# Reading a nanobody interface on a mussel C-type lectin

The target is a C-type lectin domain-containing protein from Mytilus, possibly just one domain of it, and the binder is a 121-residue nanobody.

Target sequence: MRIQFVAALLCLVIFLHSEGKRQDNSHYKGKAKGPYKVRTKSHNELNGKEHNHDKCKSKGDPTKQCEAPCKTLSTTCPEGYSKLTNQSISPNCYLFEGNRTSDRPRWYAALARCISTPGAYLWIPETIEEADAIRDKFNIDGIDVHIGANNLIDSDTYVYAVTNDTFDWDNLPFGEQNGLLETLDGCMELEFNQNGIPNFVWDSDPCSSNEEAYICEFPIAQSS

Starting nanobody: QVQLVESGGGLVQAGGSLRLSCAASGFDISDNKVGWYRQAPGKQRELVAAIGASGKPKYADFVKGRFTISRGNAKNTVYLQMNSLSVEDTAVYYCATVLFDVGGFPLDTYWGQGTQVTVSS

At the start, the nanobody's CDR1 and CDR2 loops and part of its framework meet target loops around D154 and L184. Its CDR3 loop also reaches target Y36, V38 and the helical Y108. Numbering is sequential along each chain and follows no antibody scheme.

All structures and binding effects here are computed predictions, not laboratory measurements. Each design makes one replacement in the reference, meaning the best design so far.

## The CDR3 loop and CDR2's serine

Nanobody D101, in CDR3, only grazes target V38. What happens when D101->E lengthens this acidic side chain?

Result: Predicted binding is about the same, so the start remains the reference. E101 finds no lasting partner, which may explain the indifference, although nanobody L107 picks up a contact with target P35.

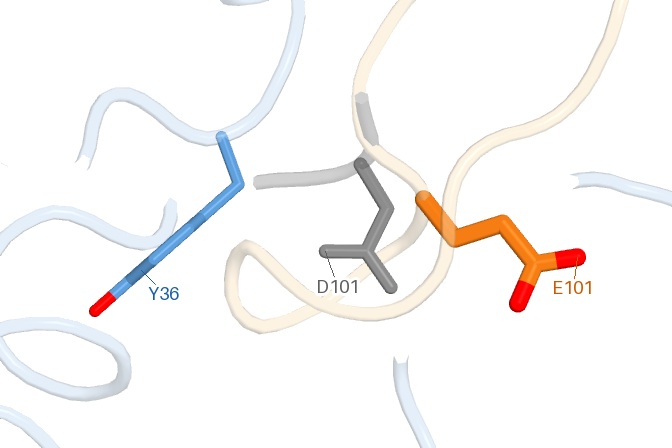
D101->E near target Y36, with the old side chain in gray, the new one in orange and the target in blue. The close-ups each come from a single predicted structure, whose polar contacts are dashed; the text goes by what most predictions agree on, which may be fewer bonds.

Next door, nanobody V102 brushes target Y28. How does the larger hydrophobic side chain of V102->L fare?

Result: The design is predicted to bind about as tightly as the reference and is set aside. The pose shifts, and L102 has no stable hold on the target, so its extra surface probably goes unused.

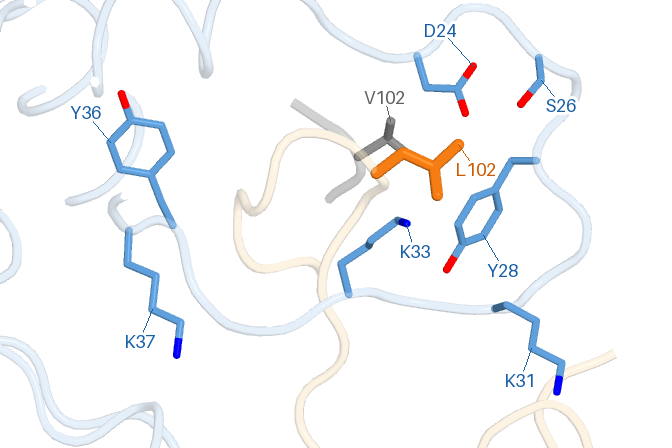
V102->L, with target residues including Y28, K31 and Y36.

In CDR2, S54 hydrogen-bonds to target D154. What does S54->H, which swaps a hydroxyl for a polar ring, do here?

Result: Predicted binding is weaker, and serine stays. The nanobody cannot be placed reliably, so its new contacts are unknown. Histidine can donate a hydrogen bond too, but may be too bulky to do so where serine fits.

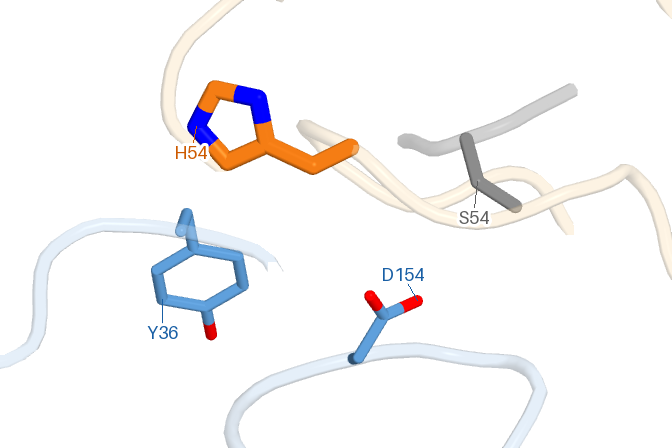
S54->H, shown with target Y36 and D154.

Back in CDR3, V102 has only its glancing contact with target Y28. Does an aromatic replacement, V102->Y, change the picture?

Result: Predicted binding is essentially unchanged, and the reference stands. In a shifted pose, Y102 just skims target H27. Valine, leucine and tyrosine all fare alike, suggesting that little depends on this side chain.

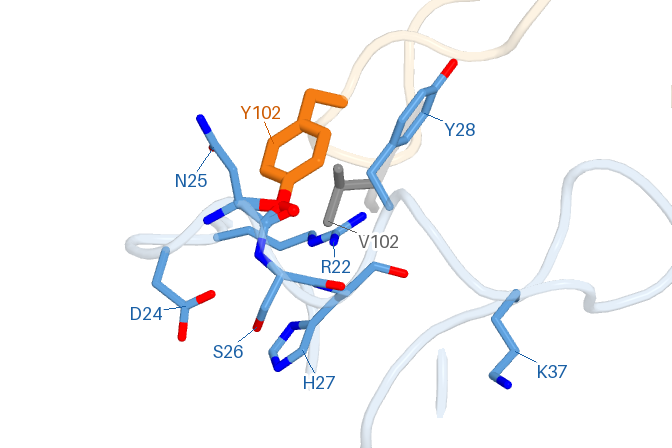
V102->Y, with target residues including S26, H27 and Y28.

Nanobody F105, also in CDR3, rests against target Y108. What follows when F105->L removes its ring?

Result: The design ties with the reference in predicted binding and is not carried forward. The pose moves, but L105 still lies against target Y108, so this contact apparently does not require an aromatic partner.

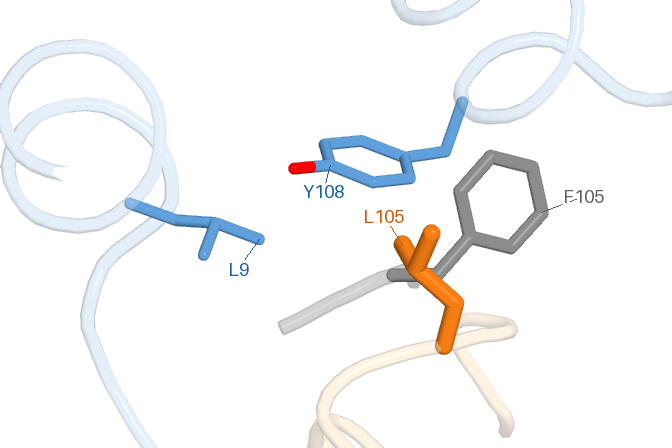
F105->L with target L9 and Y108, the old binder overlaid on the new pose.

What if F105->M offers target Y108 a flexible methionine in place of that same phenyl ring?

Result: There is no clear change in predicted binding, and F105 remains. M105 touches target Y108 and A112 in an altered pose, while hydrogen bonds from nanobody K33 to target D154 and from nanobody K56 to target S155 disappear. The gain and losses may cancel.

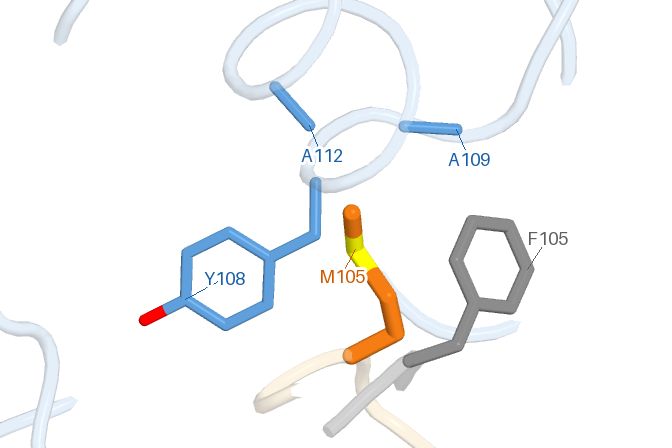
F105->M with target Y108, A109 and A112, the old binder overlaid on the new pose.

## CDR1 and CDR2

Nanobody K33, in CDR1, hydrogen-bonds to the backbone of target N151, D154 and L184 and to the N151 side chain. It also lies against target D154, S155 and L184. What is the effect of trimming it with K33->A?

Result: The design is predicted to bind far more weakly, so lysine stays. No trustworthy pose emerges. Lysine's long arm ends in an amine suited to gathering carbonyl oxygens, and it probably ties the target loops to the nanobody in a way alanine cannot.

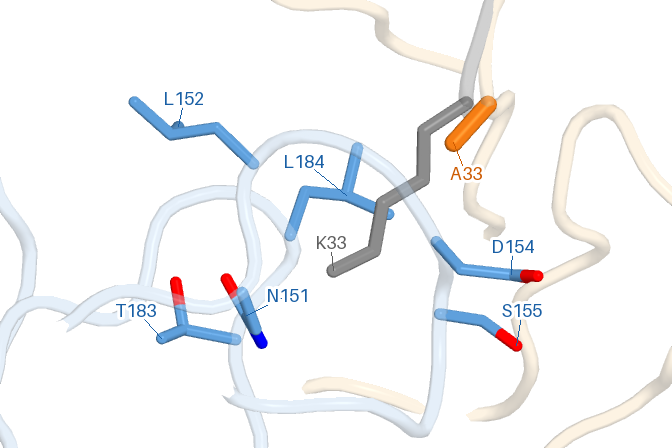
K33->A laid onto the earlier design's pose, with target residues including N151, D154 and L184.

F27, also in CDR1, has no persistent contact with the target. Does F27->I make a difference?

Result: Predicted binding holds level, and the reference is retained. I27 likewise stays clear of the target. The pose shifts, costing nanobody Y37 its hydrogen bond to target T183 and nanobody L47 its contacts with target T183 and L184. The contacts do not explain why these losses are tolerated.

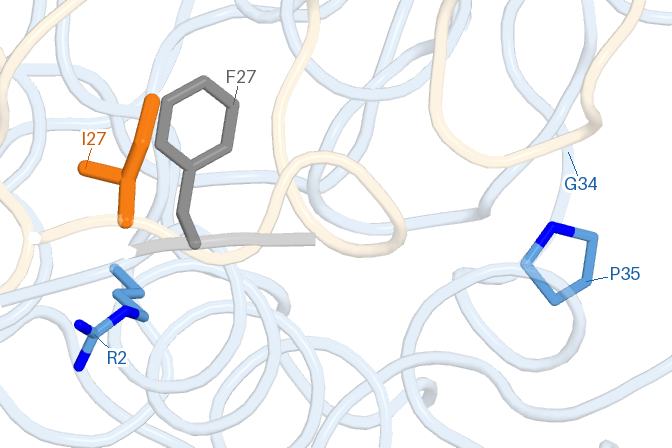
F27->I, shown with target R2, G34 and P35.

In CDR2, A53 lightly touches target I153 and D154. How does the loop take to a proline, A53->P?

Result: Predicted binding is stronger, and this design becomes the reference. P53 settles against target D154 as the pose adjusts, while nanobody F105 leaves target Y108. Proline may help through closer packing, or by stiffening the backbone beside nanobody S54.

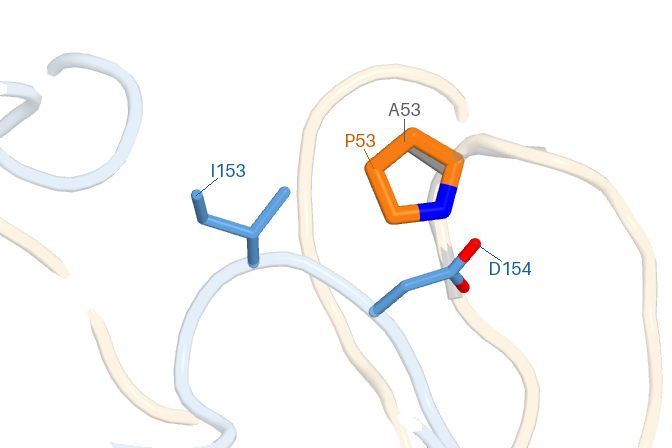
A53->P with target I153 and D154, the old binder overlaid on the new pose.

## CDR3 beside the target helix

Nanobody P106 sits against target Y108. With P53 now in place, what comes of trading this nonpolar ring for a negative charge, P106->D?

Result: The design is predicted to bind more tightly and takes over as the reference. Nanobody D106 lies against target R106 and forms a salt bridge with it. In the shifted pose, nanobody D108 also pairs with that arginine, and nanobody L107 meets target Y108. Charge complementarity is the likely reason, though removing proline may also let the loop rearrange.

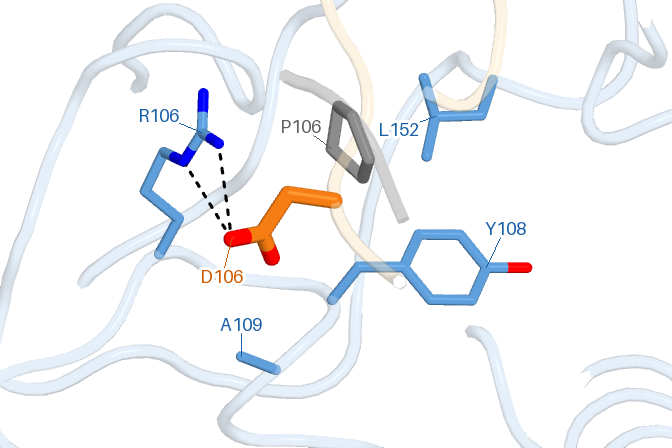
P106->D, shown with target R106, Y108, A109 and L152.

## Across the three CDR loops

In this reference, CDR1's F27 grazes target K31 and A32. What happens when F27->G removes the side chain altogether?

Result: Predicted binding is weaker, so F27 is kept. The pose changes and G27 makes no lasting contact, but such faint contacts hardly explain the drop. Since isoleucine is tolerated in the starting design, a bulky hydrophobic residue here may support the shape of CDR1, which glycine would loosen.

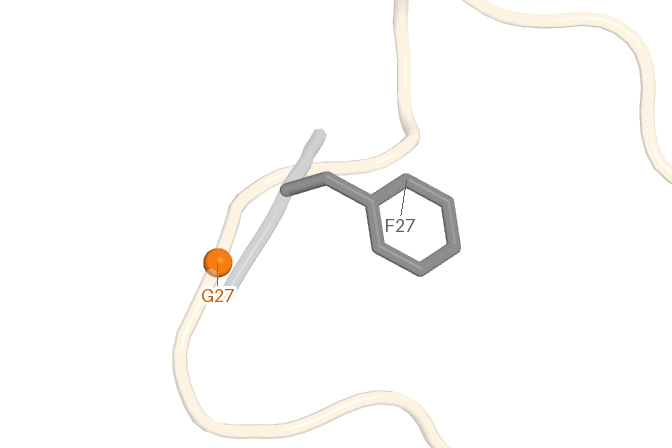
F27->G, with the old binder overlaid on the new pose and no target residue near enough to draw.

CDR2's K56 now contacts the target through a hydrogen bond from its own backbone to target S155. How does another positive side chain, K56->R, compare?

Result: The two are about equal in predicted binding, and lysine stays. R56 keeps the backbone bond and, in a shifted pose, adds a salt bridge to target D156. Lysine makes that bridge in the starting design, so arginine may offer little that is new.

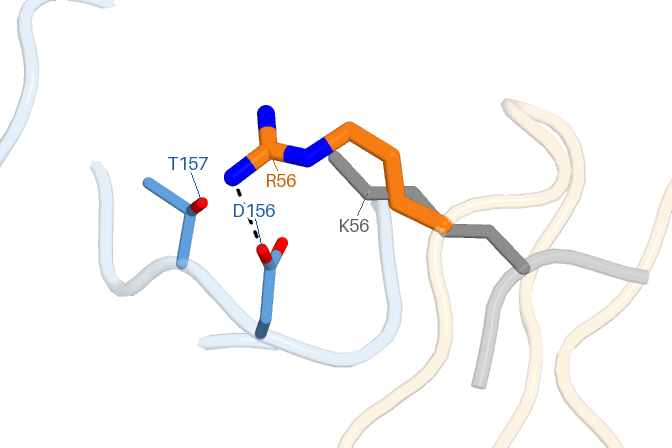
K56->R, shown with target D156 and T157.

At the base of CDR3, V98 nestles against target L184 and D185. What does the longer side chain of V98->M do?

Result: Predicted binding is far weaker, and valine is retained. M98 touches the same target residues, but nanobody D108 loses its salt bridge to target R106. Methionine may crowd a space suited to compact valine and disturb the loop, though the contacts only partly account for so large a drop.

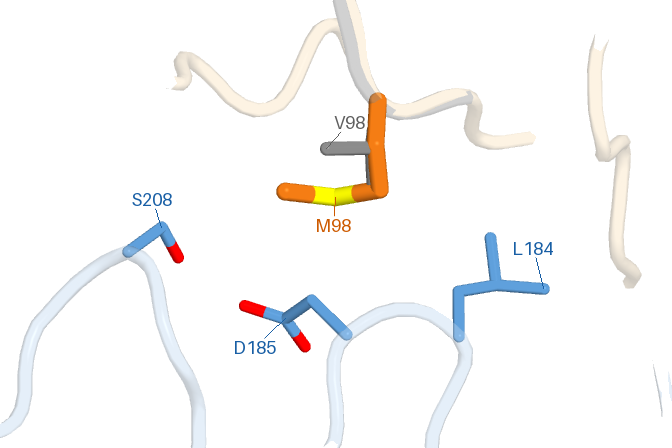
V98->M with target L184, D185 and S208, the old binder overlaid on the new pose.

G104, midway along CDR3, has no regular partner on the target. What does an acidic side chain, G104->D, bring?

Result: This design is predicted to bind more tightly and becomes the reference. D104 forms a salt bridge with target R106. As the pose moves, nanobody D106 gains contact with target Y108, and nanobody L47 loses contact with target L184. Arginine's broad, positive head can engage several carboxylates, which probably explains the benefit.

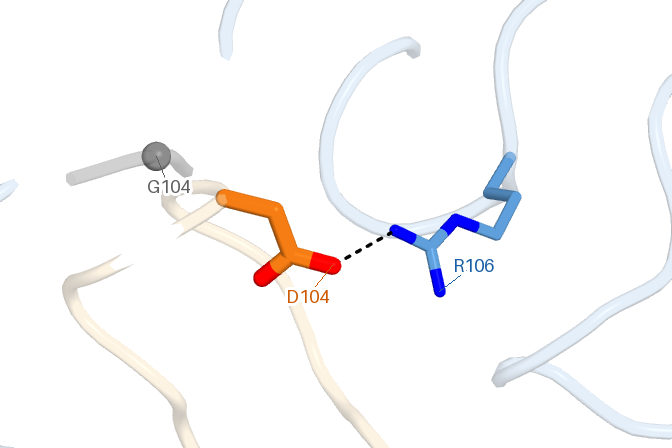
G104->D, shown with target R106.

## The whole interface

The best design overall carries A53->P, P106->D and G104->D. It is predicted to bind far more tightly than the start, and its interface is modelled with confidence.

Final nanobody: QVQLVESGGGLVQAGGSLRLSCAASGFDISDNKVGWYRQAPGKQRELVAAIGPSGKPKYADFVKGRFTISRGNAKNTVYLQMNSLSVEDTAVYYCATVLFDVGDFDLDTYWGQGTQVTVSS

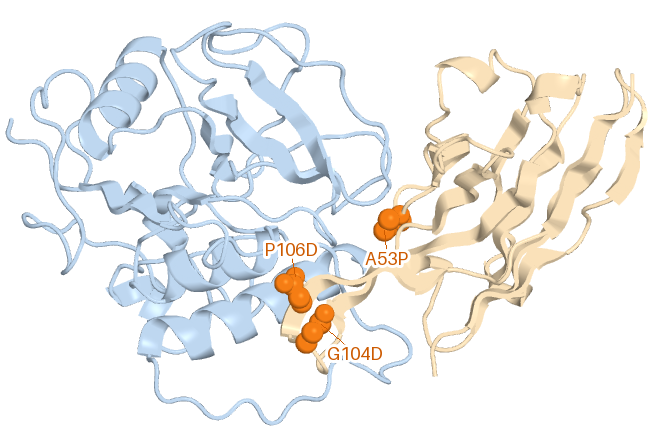
The final complex, with the target in pale blue, the nanobody in pale orange and side chains that differ from the start as orange spheres.

## What this target wants from a binder

At the target loops around D154 and L184, the predictions favor a close fit from the nanobody: lysine at 33 to reach backbone oxygens, proline at 53, a small hydrogen-bonding serine at 54 and compact valine at 98. Either lysine or arginine serves at 56, opposite target D156. Framework Y37 and L47 also contact this surface, though no design replaces them.

Around target R106, the predictions favor an acidic CDR3. Nanobody D104, D106 and D108 pair with the arginine, while nanobody F100 and L107 supply hydrophobic contact with target Y108. Nanobody positions 101, 102 and 105 tolerate the replacements tried in the starting design.

The replacements to avoid, by these predictions, are those that strip nanobody K33 of its reach and charge, add bulk at 54 or 98, or leave position 27 without a hydrophobic side chain.